Target, the ribonuclease VapC from Pseudomonadota: MQTQYLLDTNICIYISKHQPENVRQHFEKHLPSRNILISVVTLGELRFGAEKSQSKEKALKVIDEFTSMIQVAELDEDVADHYAQIRQALSSQGQIIGSNDLWLAAHARANNWVMVTNNEKEFLRVDGLRVENWVSTPL

Starting design, an 82-residue minibinder: SLSPEDRRRIAAAEPLIAGRVRAWIASGELDLEASRDPLEDFLAKARRLSRSLGWSEEQFEAWLPVMTRAFYRVAEEEARRQ

Structure prediction before any mutation:
Amino acid sequence: MQTQYLLDTNICIYISKHQPENVRQHFEKHLPSRNILISVVTLGELRFGAEKSQSKEKALKVIDEFTSMIQVAELDEDVADHYAQIRQALSSQGQIIGSNDLWLAAHARANNWVMVTNNEKEFLRVDGLRVENWVSTPL
Amino acid sequence: SLSPEDRRRIAAAEPLIAGRVRAWIASGELDLEASRDPLEDFLAKARRLSRSLGWSEEQFEAWLPVMTRAFYRVAEEEARRQ
């Protein structure tokens, strides 16, 4: 099975702005393989950004064009199990992670996907989660 | 042959590819005025990039129509600015 990559909101924004070059090259590498995904949670974050925009319809069109290049993954009960396990593990260590980041970590770990983020220190706290930073890692 | 879904995903990438054309013009790697055949220069550079990224030749060929459209979109924009 080929490796699947789950992008966070900031990585999606970088891709849509065509910068930085590292992120663009990583994305271009995977385009023909169709192995790039976002969670429905990230889609919600992107659409919320469009709802706040002074040009909502233009912003939504940009999001639709982006999501047409990749896959959007829904949450299921396996993700909920991972969410509960991760939340408990972090809480028992006195650690806090943002609610949407917690769902992304659960989504990626439940499916053995690689979590792609420029905030890797947050996600590296999650045991058993594969993490890549496309901003800092050159091809 | 490509599925309808694959064709839509490829077509949706036109703005991303146009961004690559603009970047190569800005860096001087692509010169629309001095080149004898600037489309072929772009496609040759795109083919080398696709190989370095691990694309198959079949994958590159599937993207030629969107790359050509993105190239001409940017070339038209550049001509209007001058």
């Amino acid at each position: 099975m080929q490796t699947q990559y789950l992008l966070d909101t900031n990585i999606c924004i970088y891709i849509s702005k065509h910068q930085p070059e590292n992120v663009r090259q990583h994305f271009e590498k995977h385009l023909p393989s169709r192995n790039i995904l976002i969670s429905v949670v990230t889609l919600g974050e992107l659409r919320f950004g469009a709802e706040k925009s002074q040009s909502k319809e233009k912003a939504l069109k940009v999001i639709d064009e982006f999501t047409s290049m990749i896959q959007v993954a829904e949450l299921d009960e396996d993700v909920a199990d991972h969410y509960a396990q991760i939340r408990q593990a972090l809480s028992s260590q006195g650690q806090i992670i943002g609610s949407n980041d917690l769902w992304l970590a659960a989504h990626a770990r439940a499916n053995n996907w690689v979590m792609v983020t420029n905030n890797e220190k947050e996600f590296l706290r999650v045991d058993g989660l594969r993490v890549e930073n496309w901003v800092s890692t050159p091809l | 042959s490509l599925s309808p879904e694959d064709r839509r995903r490829i077509a949706a990438a036109e703005p991303l590819i146009a961004g690559r054309v603009r970047a190569w013009i800005a860096s001087g790697e692509l010169d629309l005025e001095a080149s004898r055949d600037p489309l072929e220069d772009f496609l040759a550079k795109a083919r080398r990039l696709s190989r370095s990224l691990g694309w198959s030749e079949e994958q590159f060929e599937a993207w030629l129509p969107v790359m050509t459209r993105a190239f001409y979109r940017v070339a038209e924009e550049e001509a209007r600015r001058q």

The site on VapC was mostly helical, with hydrophobic F27, L31, P32 and M69 lying among charged R24, E28, K29 and R34. The binder met it mainly through helix 1, with further contacts from helix 2, helix 3 and the loop between them. All structures here were predicted, and every binding outcome was computed from them rather than measured.

## Step 1: R9H

With R9H in binder helix 1, predicted binding was much stronger. Arginine had rested against target R34, putting like charges together. Histidine still touched R34, but also contacted target L31 and M69 and hydrogen-bonded to the L31 backbone. A compact, largely neutral ring probably eased the repulsion while fitting the surface better. This variant became the current lead.

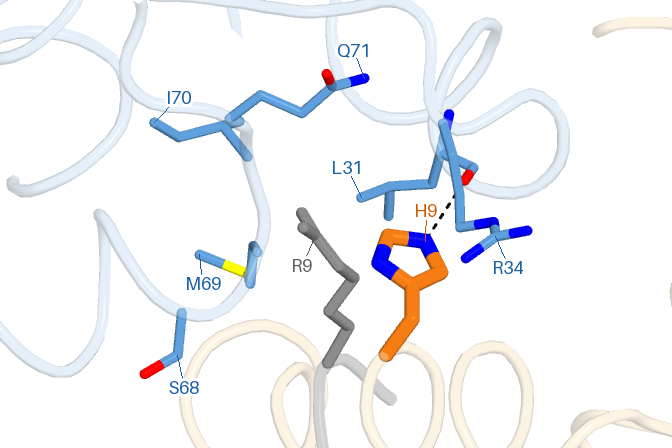
R9H, with the old side chain in gray, the new one in orange, and target residues including L31, R34 and M69 in blue. These views use one predicted model apiece and draw its polar contacts as dashes; the description keeps to bonds found in a majority of the models.

## Step 2: R20T

R20T, further along helix 1, was expected to hurt badly. Arginine had formed salt bridges with target E21 and E28 and leaned on R24. The threonine variant could not be placed reliably on the target, perhaps because a short, neutral side chain could not replace those charge pairs. R20 stayed.

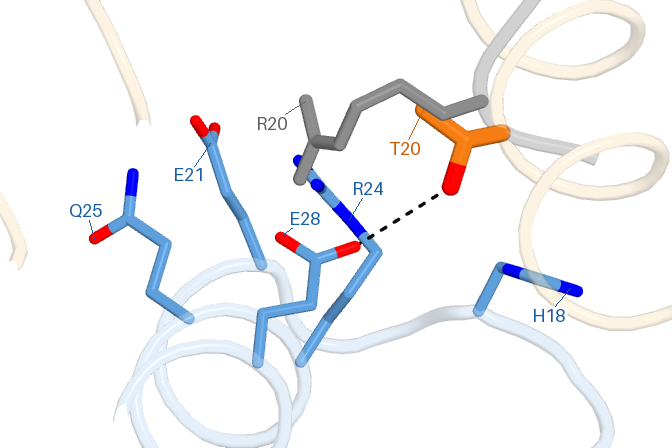
R20T beside target E21, R24 and E28.

## Step 3: D6E

Lengthening a helix 1 acid through D6E left predicted binding about the same. Aspartate had formed a salt bridge with target R34, whereas glutamate only grazed it, suggesting that the bridge contributed little. The change was not kept.

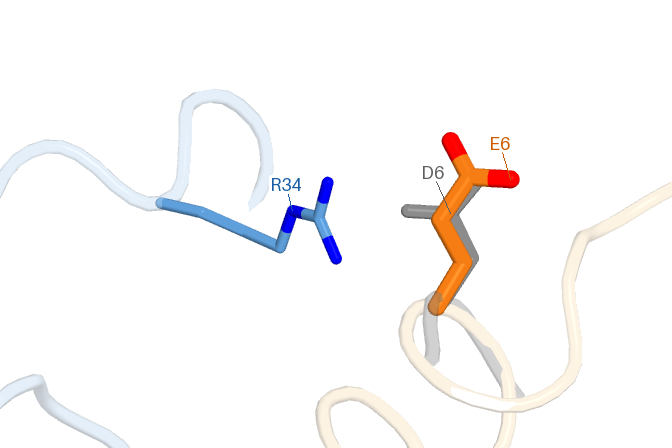
D6E next to target R34.

## Step 4: H9N

H9N made predicted binding much weaker. Asparagine still met target R34 but lost histidine's contacts with L31 and M69, including the backbone hydrogen bond. Avoiding a positive charge was apparently not enough without the ring's fit, and the current lead kept H9.

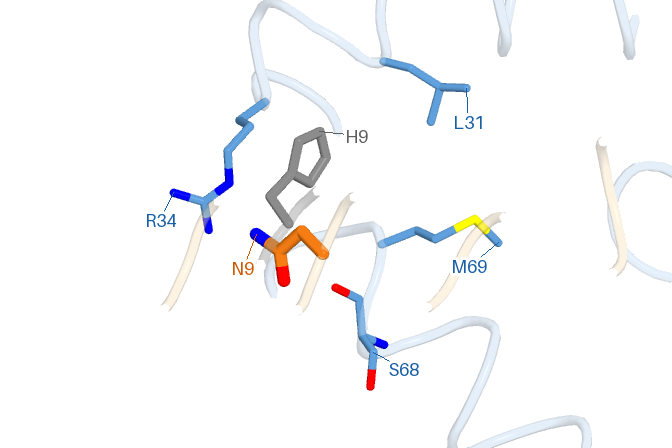
H9N among target L31, R34, S68 and M69.

## Step 5: A13I

The helix 1 change A13I was expected to hurt and was dropped. Isoleucine retained alanine's contact with target M69 and reached L31 too, but binder H9 lost touch with M69. The branched side chain may have crowded its neighbour a turn away.

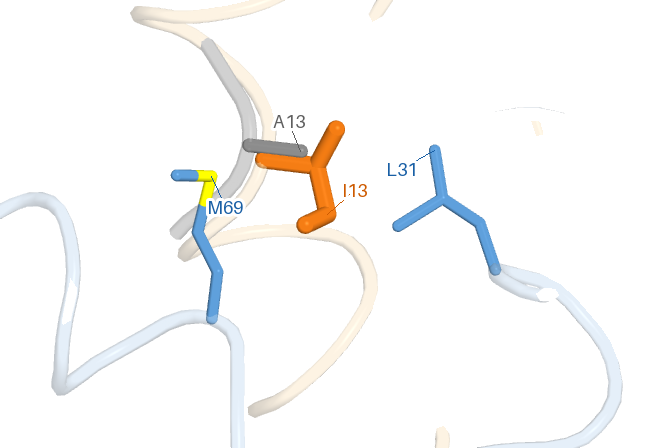
A13I facing target L31 and M69.

## Step 6: W63R

In helix 3, W63R left predicted binding far weaker. Tryptophan had lain against target L31, and with arginine no dependable arrangement of the complex emerged. A flexible, charged side chain was probably a poor cover for this hydrophobic spot. W63 was retained.

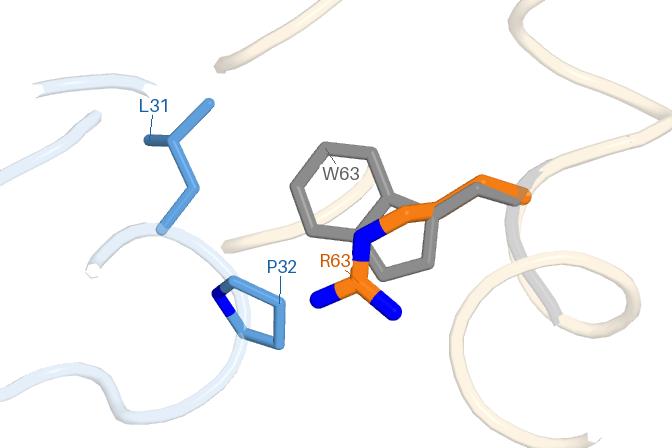
W63R laid onto the earlier design's pose, near target L31 and P32.

## Step 7: Q59V

Q59V, also in helix 3, was expected to make little difference. Valine sat against target P32 as glutamine had, so the amide seemed unnecessary for that contact. The current lead was unchanged.

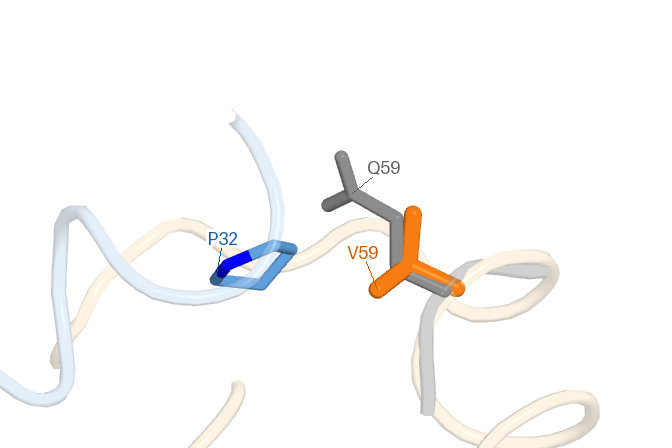
Q59V beside target P32.

## Step 8: A13S

The helix 1 change A13S was expected to help, and it joined H9 in the current lead. Serine touched target M69 just as alanine had, so the contacts did not explain the gain. Taken with A13I, the result suggested that this position suited a small side chain.

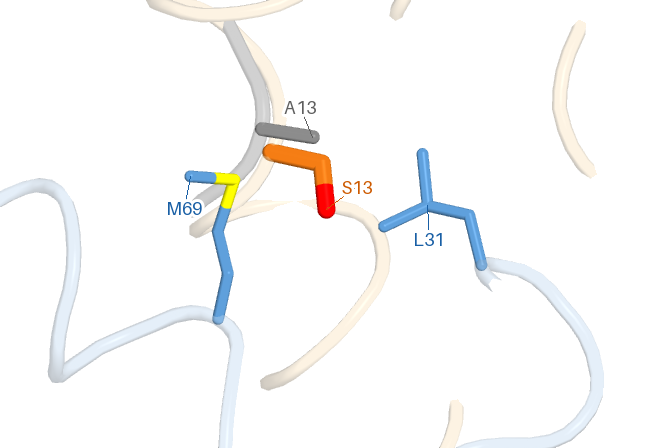
A13S facing target L31 and M69.

## Step 9: H9R

Restoring arginine with H9R made predicted binding much weaker. It hydrogen-bonded to the target backbone at L31 and S33, but again brought a positive charge near R34 and lost histidine's packing against L31 and R34. Binder P15, L16 and L53 also lost contact with target E65, M69 and Q25, respectively. Repulsion and poorer fit probably outweighed the added hydrogen bonding, and H9 stayed.

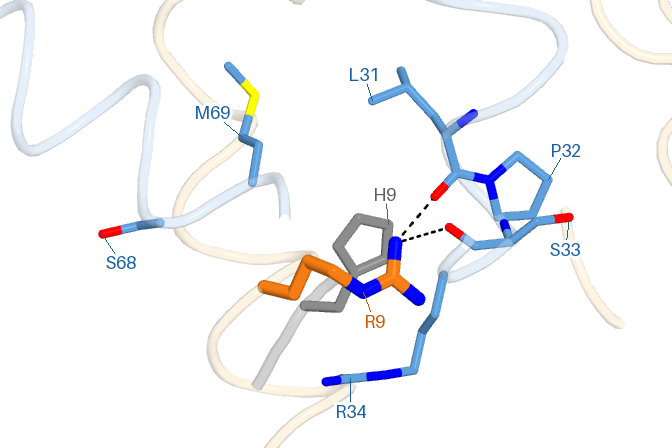
H9R with target L31, S33, R34 and M69.

## Step 10: L16Y

Predicted binding was stronger with L16Y in helix 1. Leucine had touched target F27, L31 and M69, with a backbone hydrogen bond to R24. Tyrosine kept F27 and M69, traded the others for H18 and E28, and hydrogen-bonded to E28. Binder R20 settled against target H18 and E28 as well.

The broader ring plausibly covered this patch well enough to offset some losses: binder E5 and R20 gave up salt bridges to target R34 and E21, respectively, and binder H9 no longer packed against target L31. Y16 was carried forward with H9 and S13.

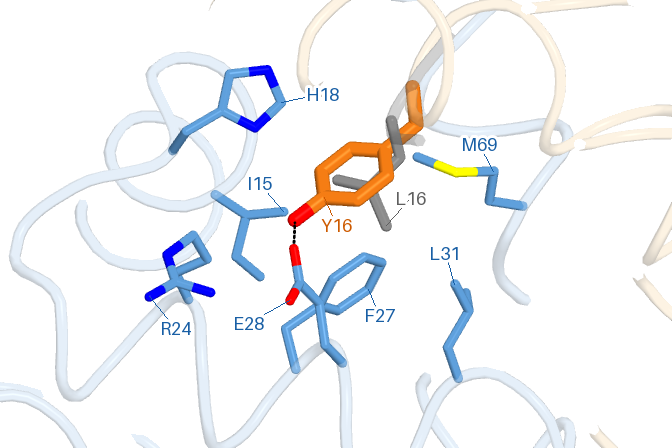
L16Y amid target H18, F27, E28 and M69.

## Step 11: L49H

L49H in helix 2 left predicted binding essentially level and was not adopted. Leucine had only skimmed target R24 and E28, while histidine hydrogen-bonded to E28. At the rim of an interface, such a bond may merely replace one with water.

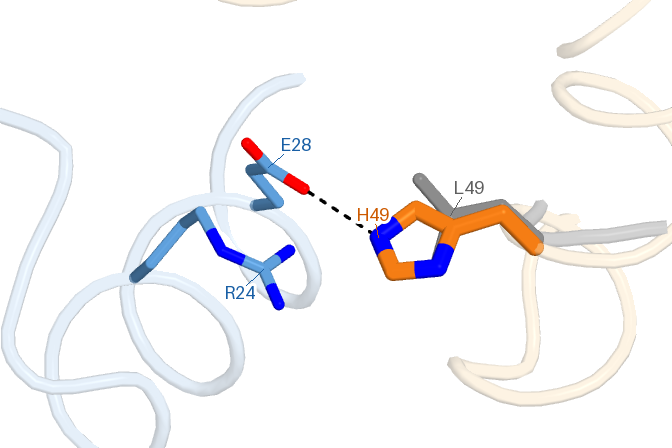
L49H near target R24 and E28.

## Step 12: L53H

L53H, one turn along helix 2, was expected to hurt. Histidine preserved leucine's contacts with target Q25, E28 and K29 and added a hydrogen bond to E28, so the contacts alone gave no explanation. Leucine, which was kept, may have better suited the nonpolar stems of those side chains.

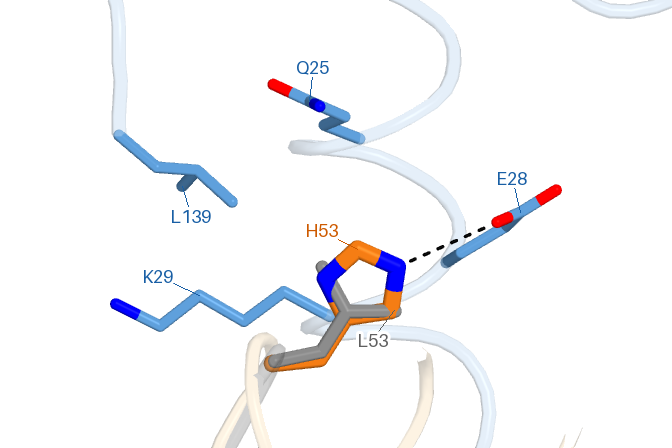
L53H against target Q25, E28 and K29.

## Step 13: Y16T

After Y16T, predicted binding was weaker. Threonine held on to target F27 but lost H18, E28 and M69, and binder R20 no longer packed against target H18 and E28, although it regained its E21 salt bridge. Threonine was probably too small to span the patch. Y16 remained.

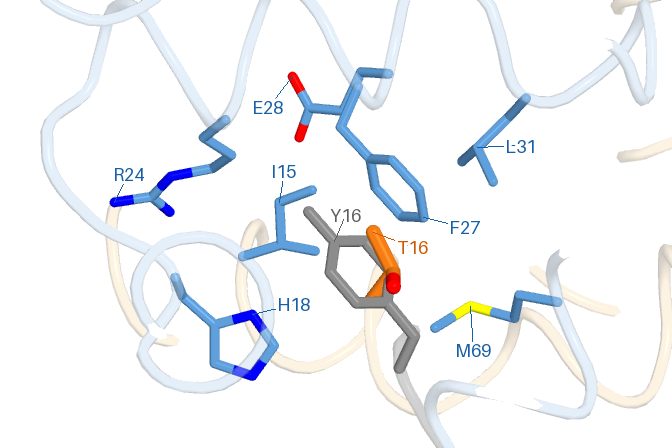
Y16T amid target H18, F27, E28 and M69.

## Step 14: L53E

Placing an acid in helix 2 with L53E was expected to hurt greatly. Glutamate formed a salt bridge with target R24 and still touched K29, but gave up leucine's packing on Q25 and E28 and brought its negative charge close to E28. Repulsion likely compounded the loss of a nonpolar side chain, and the change was discarded.

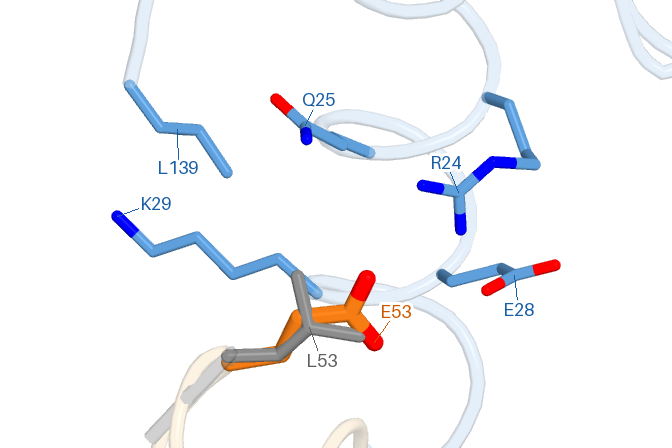
L53E with target R24, Q25, E28 and K29.

## Step 15: R20Y

R20Y gave far weaker predicted binding. Tyrosine contacted target H18, R24 and E28 as arginine had, and hydrogen-bonded to R24 and E28, but the E28 salt bridge was gone. Together with R20T, this pointed to a need for positive charge here, despite the nearby target R24. The current lead kept R20.

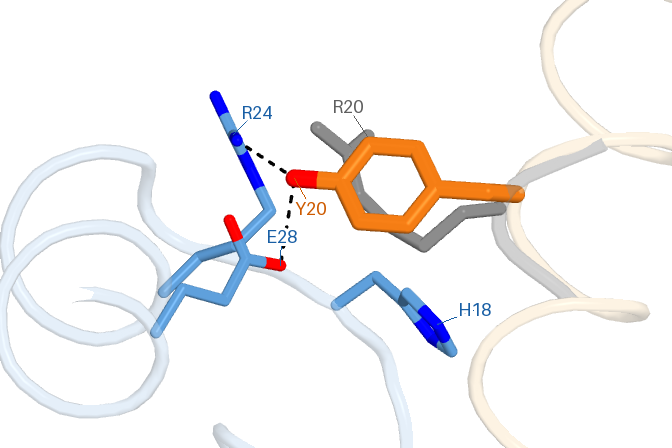
R20Y beside target H18, R24 and E28.

## Step 16: Q59R

Q59R in helix 3 was expected to hurt severely and was set aside. Glutamine had rested on target P32, while the arginine variant yielded no trustworthy model of the complex. Since valine had been tolerated, arginine's length or charge was a possible cause.

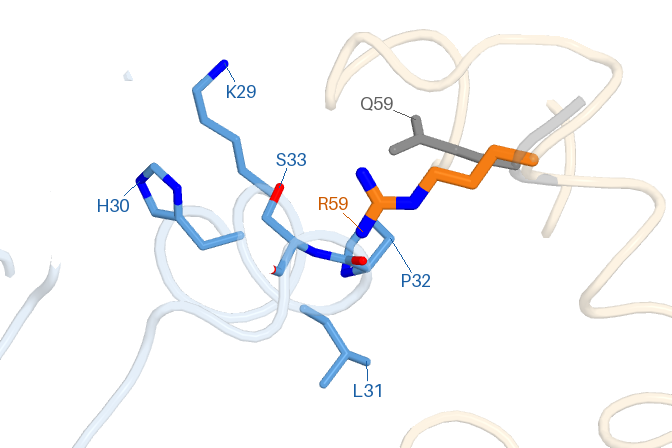
Q59R laid onto the earlier design's pose, near target K29, P32 and S33.

## Step 17: Y16F

Removing the hydroxyl through Y16F scarcely altered predicted binding. Phenylalanine lost the hydrogen bond to target E28, yet kept tyrosine's packing partners and also reached I15, R24 and L31. The aromatic ring therefore seemed to matter more than the hydroxyl. Y16 stayed in the current lead.

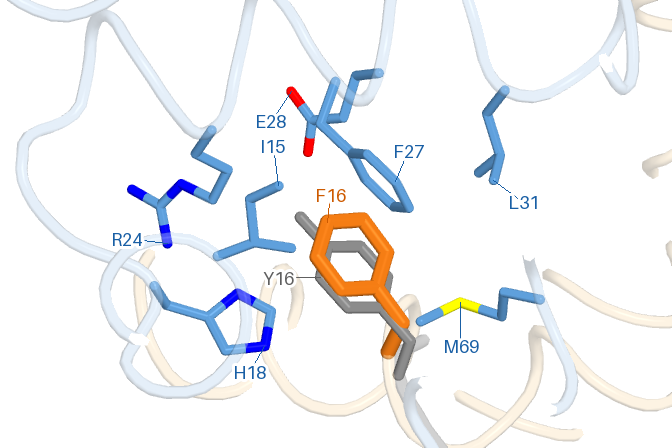
Y16F surrounded by target I15, H18, F27, E28 and M69.

## Step 18: W55Y

With W55Y, in the loop after helix 2, predicted binding was much weaker. Tryptophan had hydrogen-bonded to the backbone of target E28 while lying against P32. The tyrosine variant's placement was too uncertain to interpret, but its different shape may have been unable to do both jobs. W55 was kept.

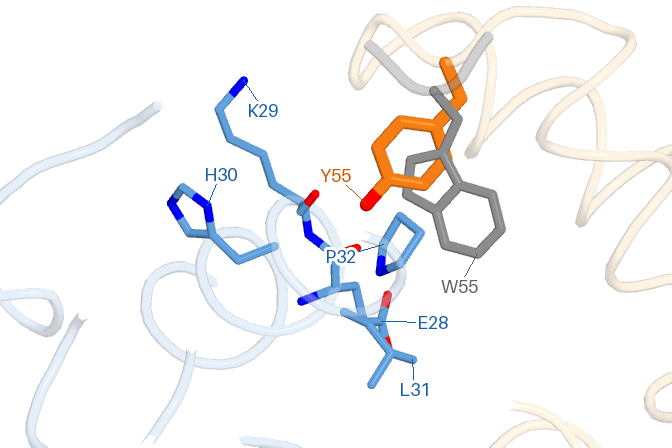
W55Y laid onto the earlier design's pose, near target E28, L31 and P32.

## Step 19: H9Y

H9Y was expected to hurt and was not taken up. In the current lead, histidine hydrogen-bonded to the backbones of target L31 and M69. Tyrosine kept the L31 bond and touched L31, R34 and M69, but lost the bond to M69. The larger ring seemed only a partial substitute for histidine's geometry.

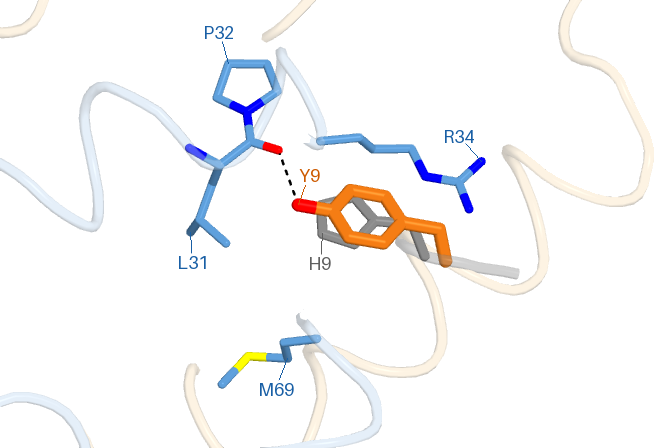
H9Y among target L31, P32, R34 and M69.

## The resulting design

The best design overall: SLSPEDRRHIAASEPYIAGRVRAWIASGELDLEASRDPLEDFLAKARRLSRSLGWSEEQFEAWLPVMTRAFYRVAEEEARRQ

It combined R9H, A13S and L16Y. Its interface was modelled with confidence, and its predicted binding was much stronger than that of the starting design.

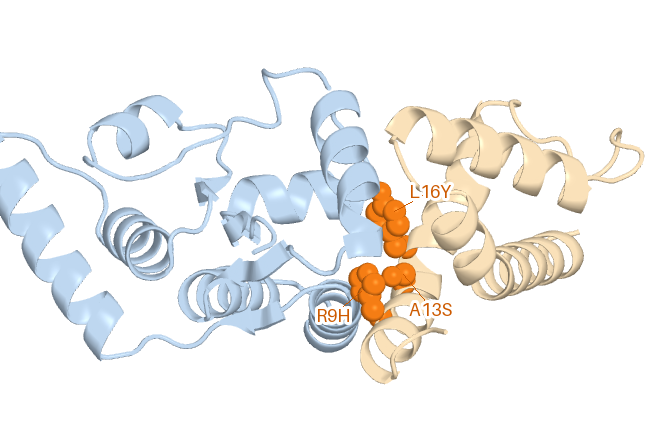
The whole final complex, with the target in pale blue, the binder in pale orange, and the side chains that differ from the start as orange spheres.

On binder helix 1, the predictions favored histidine at 9 to meet the target backbone near R34, a small serine at 13 beside target M69, an aromatic ring at 16 over target H18, F27 and M69, and arginine at 20 paired with target E28. Beyond that helix, they favored leucine at 53 and tryptophans at 55 and 63, covering the target from Q25 to P32. Binder positions 6, 49 and 59 each tolerated a substitution without benefit.

The predictions disfavored arginine at binder positions 9, 59 and 63, bulk at 13, a short side chain at 16, loss of charge at 20, and polar or acidic replacements at 53. An added hydrogen bond or salt bridge was an unreliable guide on its own, and this surface appeared to reward side chains that matched both its shape and its local charge.